Reading mutations in a nanobody against a heavy-metal-associated domain

The starting design is a 120-residue nanobody (VHH) that sits against a helix and a neighboring strand of a heavy-metal-associated domain-containing protein from a Synergistaceae bacterium. All structures and binding effects here are computed, not measured.

Target: MAQFVFSVPDMSCGHCKMRIAKALEEKGFTRFDISVEEKTVTVDAPDAGAVKAAIEDAGYDADLKA

Starting nanobody: QVQLVESGGGLVQPGGSLRLSCAASGFTLSDYYMSWVRQAPGEGFEWVSSILRSGYTVDGDSAKGRFTTSRDDAKNTLYLQMSNLQPEDTGVYYCATDVDPDGEDGSGSWGQGTQVTVSS

In silico complex, binder last:
Amino acid sequence: MAQFVFSVPDMSCGHCKMRIAKALEEKGFTRFDISVEEKTVTVDAPDAGAVKAAIEDAGYDADLKA
Amino acid sequence: QVQLVESGGGLVQPGGSLRLSCAASGFTLSDYYMSWVRQAPGEGFEWVSSILRSGYTVDGDSAKGRFTTSRDDAKNTLYLQMSNLQPEDTGVYYCATDVDPDGEDGSGSWGQGTQVTVSS
């Protein structure tokens, strides 16, 4: 388990946040935080790629922060 | 039989607080994502907040920083703690299952609503 932070610049409102949160929960991620103000998604997961895929399945580009 | 019953609304002055309750029967709240939705007079429905099955909460833009959604699994009851209420928060507040944040999914179960009025 590691913590990954993604930049999600297209996340603009609570509706965006809810879509992303639902997608993460559906993929089995249980510990995450989503900030519309910071445009970030932080997830505790074994693999960053799976997190990125879940966010993109919700309809949002996600870039792992360096 | 599935039923959702809201309570706790009332008249409050600007800056005041209320706690709304939504008692569920016929199903287990933690098996669904649950939402608070409100409707101001003459307006459409506005999504207020949701709580996921895991207990993670998501606030809509209008609720940010002022409302706290929680769930008491032992009582099968959803709560909305509202603080710093303003006249624009006036409306009927509903709890509902499986509501899409886009505000168009009417297929879930909804309660009858509880009136919140914020006026000096």

Numbering runs sequentially along each chain, without an antibody numbering scheme. The binder's Tyr33 (CDR1), Ser50, Leu52 and Val58 (CDR2) and Pro101 (CDR3) surround target Met18, while framework Trp47 rests on target Gly14 and His15. Binder Tyr56 reaches the target's strand. Salt bridges join binder Arg53, Lys64 and Asp102 to target Glu25, Glu37 and Arg19, respectively.

Each design mutates the baseline, the best nanobody so far, and is compared with it.

What happens with S50M and L52R in CDR2? Both original residues contact target Met18, and Leu52 also meets target Ala21 and Glu25.

Result: The calculation disfavors the pair and finds no reliable pose. A bulkier residue and a new charge may both fit poorly around the greasy methionine.

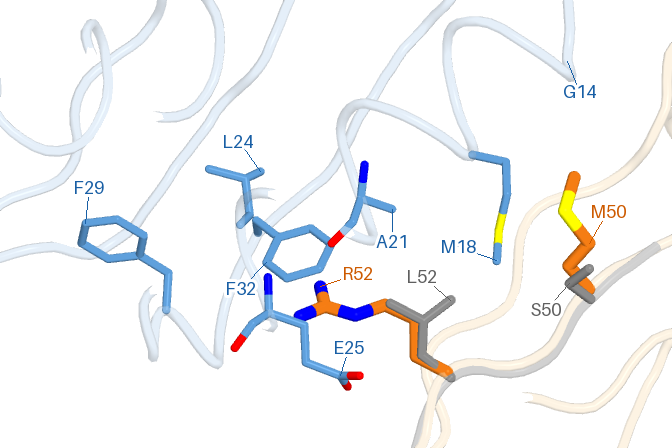
S50M and L52R are overlaid on the baseline pose near target Met18, Ala21 and Glu25, with old side chains gray, new ones orange and target residues blue. These views use one predicted model apiece and draw its polar contacts as dashes; the text counts only contacts that most of the models share.

How do Y33F, V58L and D100G fare together? Tyr33 lies against target Met18 and Lys22, Val58 against target Lys17 and Met18, and CDR3's Asp100 has no lasting contact.

Result: This design is disfavored, and its placement is uncertain. Leucine might crowd the helix, but the three effects cannot be separated.

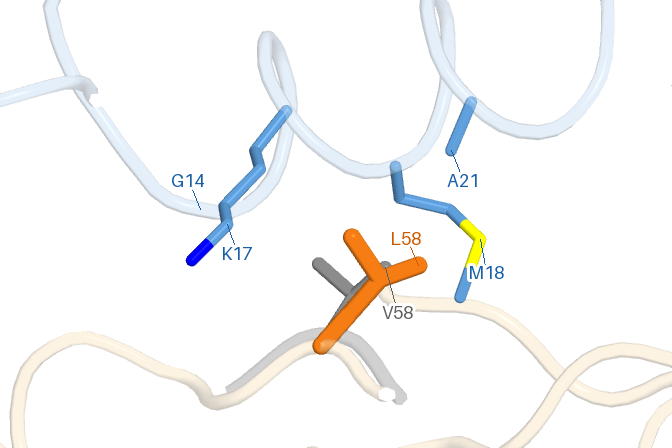
V58L is shown with target Lys17 and Met18.

What about Y33M with D59S? Tyr33 covers target Met18 and Lys22, while CDR2's Asp59 only grazes target Gly14.

Result: The calculation disfavors it and cannot place it confidently. A flexible methionine may replace a flat ring poorly, though D59S could also contribute.

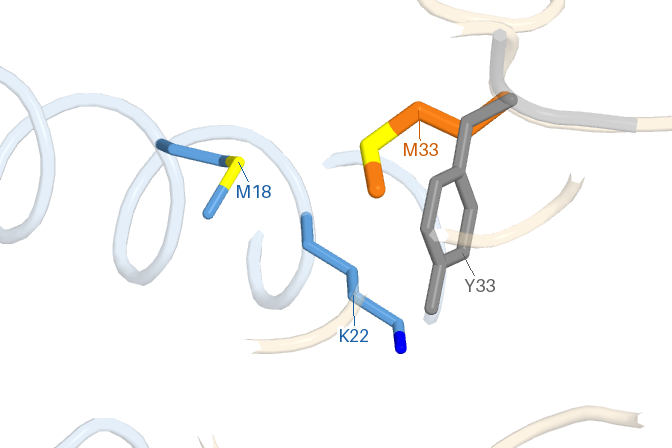
Y33M is shown with target Met18 and Lys22.

How does CDR2 respond to L52M and R53K? Leu52 touches target Met18, Ala21 and Glu25. Arg53 holds Glu25 through a salt bridge and a backbone hydrogen bond.

Result: The pair is favored and becomes the baseline. Met52 extends its reach to target Lys22, and Lys53 keeps the backbone bond and lies against Glu25 without the salt bridge. Binder Ser54 loses its side-chain bond to Glu25, and binder Tyr56 trades target Ala21 for Asp33. Broader packing along the helix may outweigh the lost polar contacts.

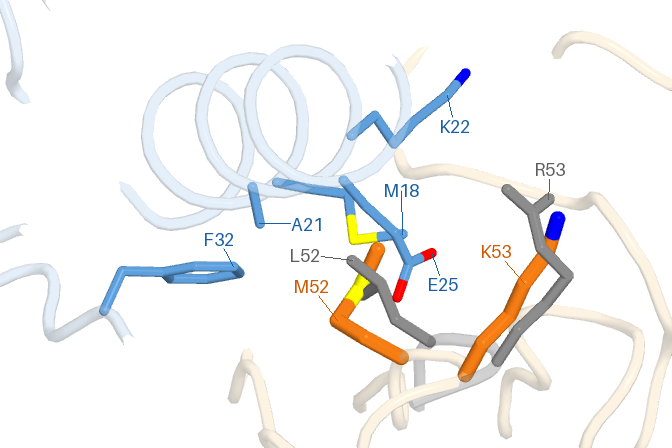
L52M and R53K are shown with target Met18, Ala21, Lys22 and Glu25.

What follows from K53H and D59T? Lys53 leans on target Glu25 and bonds to it through the backbone, while Asp59 skims target Gly14.

Result: No dependable pose emerges, and the design is disfavored. Histidine, shorter and mostly neutral, may suit the glutamate less well, but it is not tested alone.

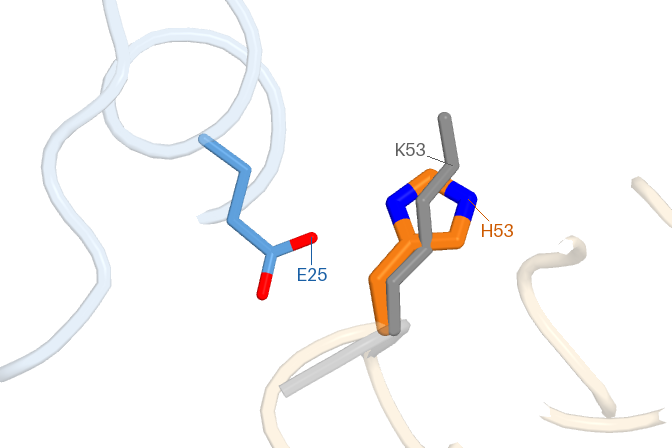
K53H is shown with target Glu25.

What does D100G do by itself? In the current baseline, Asp100 forms a salt bridge with target Lys22.

Result: The calculation favors it, so it is carried forward. Gly100 makes no stable contact, and binder Asp105 takes over the bridge. Hydrogen bonds from binder Tyr33 to Lys22 and from the binder's Ser54 backbone to target Glu25 disappear. Glycine may let CDR3 settle more comfortably, and its earlier disfavored appearance involved other mutations and another baseline.

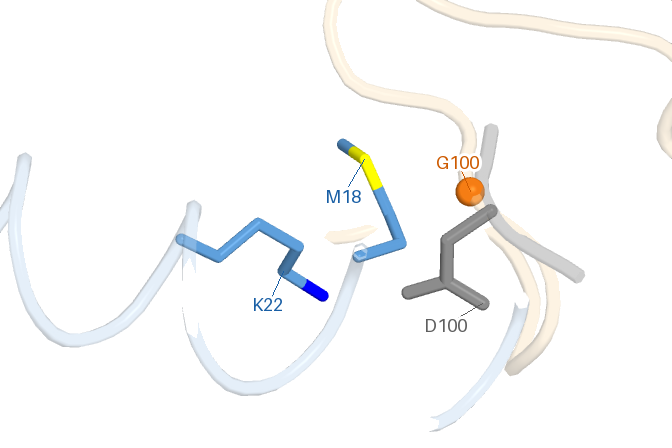
D100G is shown with target Met18 and Lys22.

Where do Y33F and D59M lead? Tyr33 sits against target Met18 and Lys22, and Asp59 brushes target Gly14.

Result: They are favored, and both join the baseline. The two positions keep much the same contacts. With Tyr33's bond to Lys22 already gone, its hydroxyl may be dispensable here, although the gain could equally come from Met59.

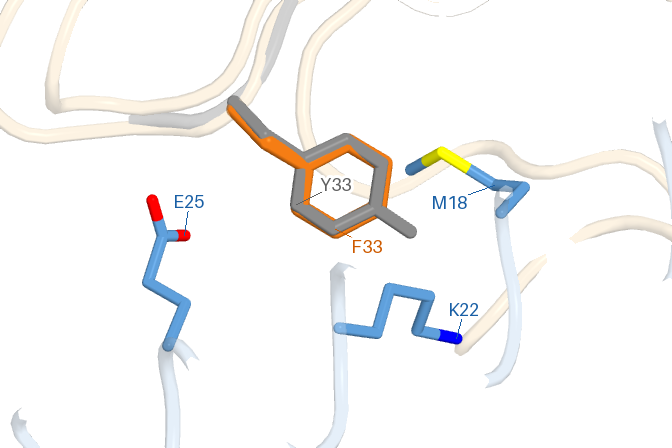
Y33F is shown with target Met18, Lys22 and Glu25.

What if F33Y, M52L and K53R restore three starting residues? Phe33 and Met52 both touch target Met18 and Lys22, Met52 also meets target Ala21 and Glu25, and Lys53 engages Glu25.

Result: The reversion is disfavored by the calculation. Arg53 regains its salt bridge, binder Ser54 bonds to Glu25 again and binder Tyr56 returns to Ala21, but Leu52 falls short of Lys22. Extra polar bonds at an exposed edge may earn little, since they compete with water.

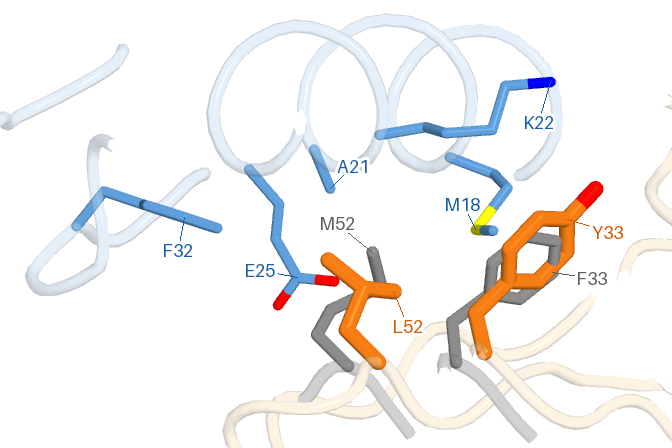
M52L and F33Y are shown with target Met18, Ala21, Lys22 and Glu25.

What is the effect of T57I and G103L? CDR2's Thr57 only just reaches target Lys17, and CDR3's Gly103 has no regular target contact.

Result: The calculation is essentially indifferent, so the baseline stands. Neither new side chain engages the target, which may explain why. Target Lys22 switches its salt bridge from binder Asp105 to Glu104 and loses touch with binder Met52.

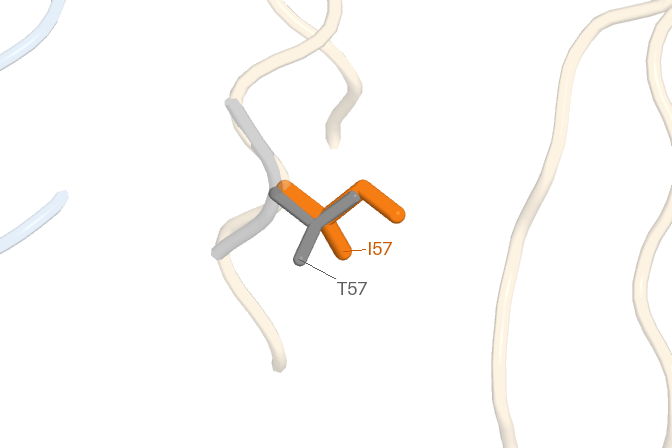
T57I is shown with no target residue near enough to draw.

How does D102E compare? Asp102 in CDR3 forms a salt bridge with target Arg19.

Result: The longer acid is disfavored. Glu102 keeps the bridge and adds packing against Arg19, so the contacts do not explain the loss. Its extra flexibility may carry a cost.

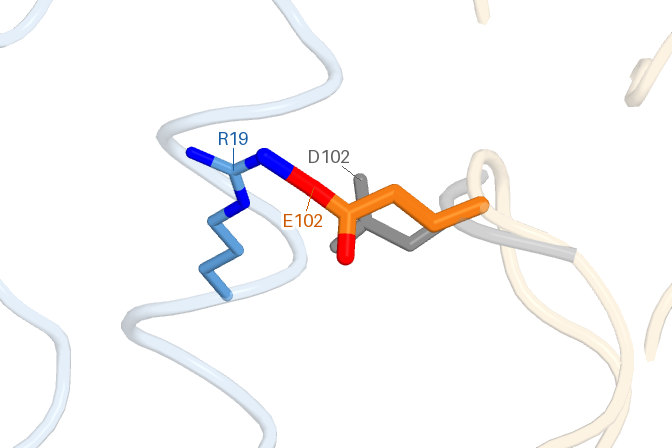
D102E is shown with target Arg19.

What comes of S50G with T57V? Ser50 sits against target Met18, and Thr57 lies at the fringe of target Lys17.

Result: The pair is strongly disfavored, with no trustworthy pose. Since isoleucine was tolerated at 57, suspicion falls on Gly50, which could leave a gap beside Met18 or loosen the binder's strand.

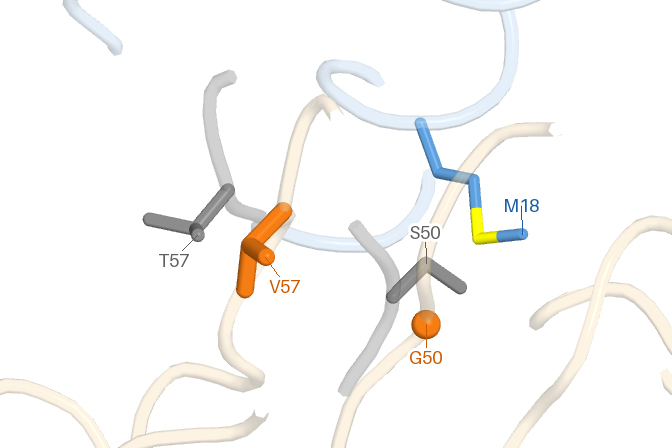
S50G and T57V are shown with target Met18.

How do F33W, S54N and D102S play out? Phe33 contacts target Met18 and Lys22, Ser54 grazes target Glu25 and Thr30, and Asp102 pairs with target Arg19.

Result: The calculation disfavors them heavily and leaves the pose unresolved. Tryptophan may be too large, and serine cannot form a salt bridge, but neither is isolated.

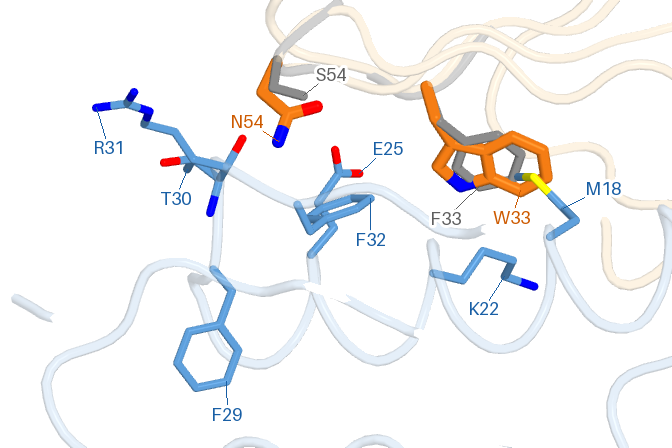
F33W and S54N are overlaid on the baseline pose near target Met18, Lys22, Glu25 and Thr30.

What about S54K, Y56I and D105H? Ser54 skims target Glu25 and Thr30, and Asp105 pairs with target Lys22. Tyr56 rests on target Lys17, Phe32 and Asp33 and hydrogen-bonds to the backbone of target Ile34.

Result: This combination is sharply disfavored and has no convincing placement. Isoleucine offers neither ring nor hydroxyl, a plausible cause among several.

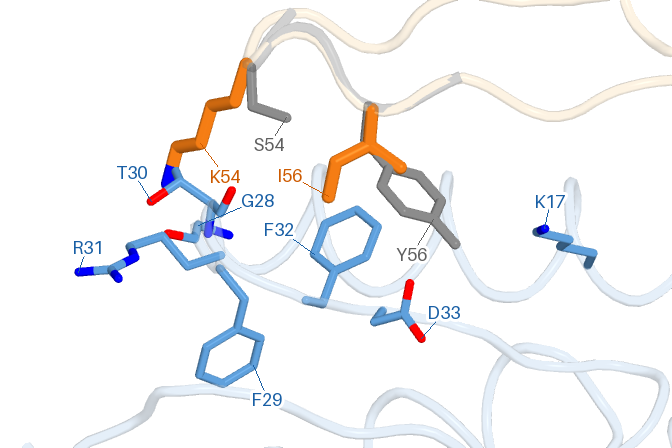
Y56I and S54K are overlaid on the baseline pose near target Lys17, Thr30, Phe32 and Asp33.

What does Y56Q do alone? Tyr56 spans target Lys17, Phe32 and Asp33 and bonds to the target's Ile34 backbone.

Result: This one mutation is strongly disfavored, and confidence in the pose is lost. Glutamine can hydrogen-bond, but probably lacks the reach and flat surface needed along the strand.

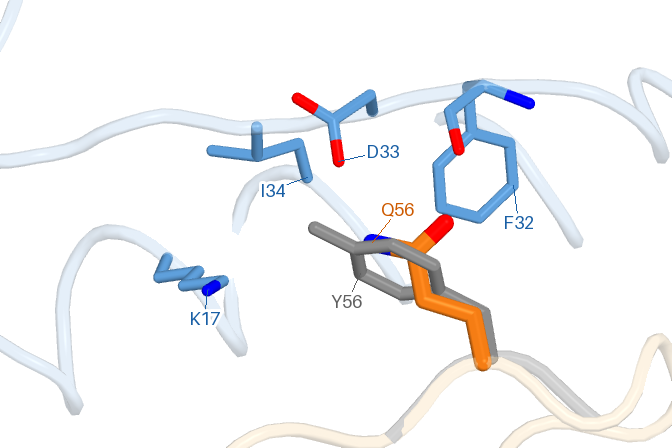
Y56Q is overlaid on the baseline pose near target Lys17, Phe32, Asp33 and Ile34.

How does S54L fare with Y56N? Ser54 lies at the edge of target Glu25 and Thr30, and Tyr56 links target Lys17 with the strand from Phe32 to Ile34.

Result: The calculation disfavors the pair by a wide margin, without a settled pose. Asparagine is shorter than glutamine, so losing the tyrosine could be explanation enough.

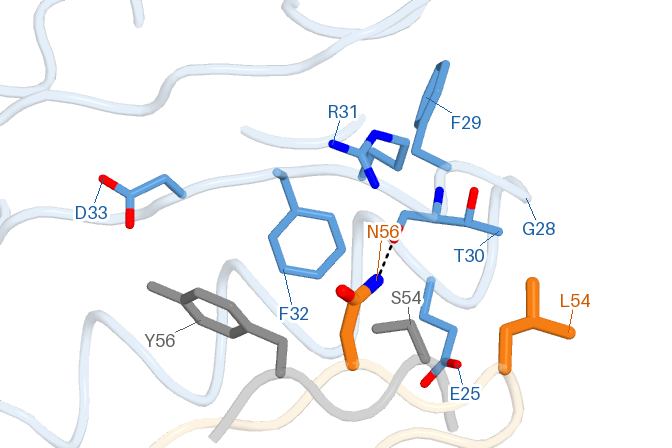
Y56N and S54L are shown with target Glu25, Thr30, Phe32 and Asp33.

What happens when CDR3 takes G103L, E104P and G106D? None of Gly103, Glu104 and Gly106 touches the target consistently.

Result: The trio is favored and enters the baseline. The new residues also stay clear of the target, and target Lys22 loses its contacts with binder Met52 and Asp105. Contacts do not explain the gain, though adding a proline and replacing glycines may stiffen the loop helpfully.

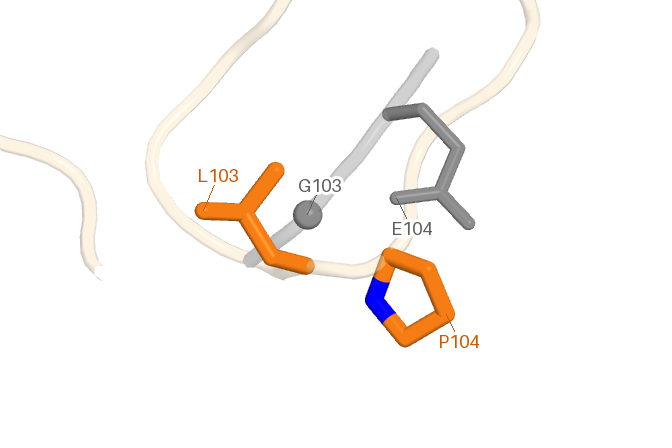
G103L and E104P are shown with no target residue near enough to draw.

What do K53P, P101S and D102E bring? Lys53 engages target Glu25, Pro101 rests on target His15 and Met18, and Asp102 pairs with target Arg19.

Result: They are heavily disfavored. Ser101 adds hydrogen bonds to His15 and Glu102 keeps the bridge, but Pro53 scarcely reaches Glu25. Binder Ser54 and Tyr56 gain contacts, while binder Asp61 leaves target Cys13. Proline lacks a backbone NH, which likely explains the lost bond to Glu25, and D102E was already disfavored alone.

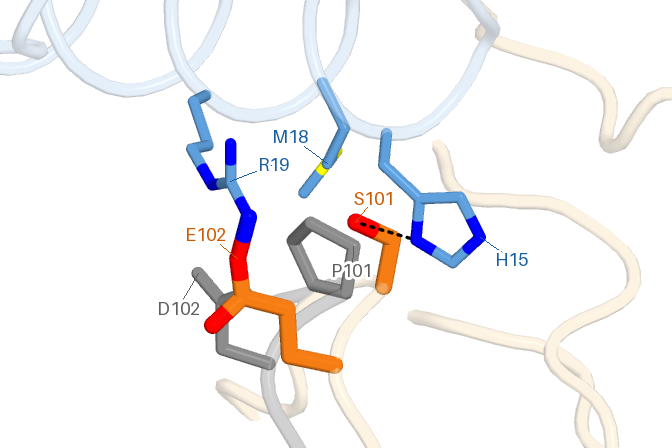
P101S and D102E are shown with target His15, Met18 and Arg19.

The best design carries Y33F, L52M, R53K, D59M, D100G, G103L, E104P and G106D. The calculation favors it greatly over the start and models its interface with confidence.

Final nanobody: QVQLVESGGGLVQPGGSLRLSCAASGFTLSDYFMSWVRQAPGEGFEWVSSIMKSGYTVMGDSAKGRFTTSRDDAKNTLYLQMSNLQPEDTGVYYCATDVGPDLPDDSGSWGQGTQVTVSS

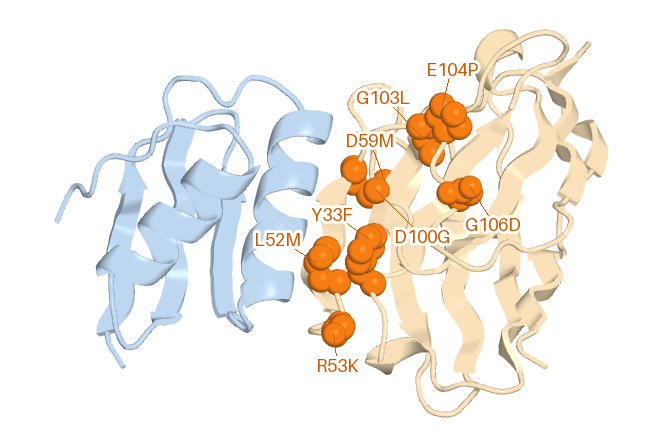
The final complex shows the target in pale blue and the binder in pale orange, with side chains that differ from the start as orange spheres.

For this target, the predictions favor a mostly nonpolar collar around its Met18, built from binder Phe33, Trp47, a small Ser50, Met52, Val58 and Pro101. They favor tyrosine at binder position 56, with a ring for the target's strand and a hydroxyl suited to its Ile34 backbone. Around the rim, they favor Lys53 with a backbone bond to target Glu25, and the short Asp102 opposite target Arg19. Framework Asp61 and Lys64, never mutated, meet target Cys13 and Gly14 and target Glu37, respectively. In CDR3, Gly100 and the Leu103, Pro104 and Asp106 combination are favored without steady target contact.

The clearest mutations to avoid are replacing Tyr56 and lengthening Asp102. Resizing position 50, putting methionine or tryptophan at 33, and putting histidine or proline at 53 also look risky, though these appear only in combinations. Added hydrogen bonds or salt bridges do not by themselves ensure better predicted binding.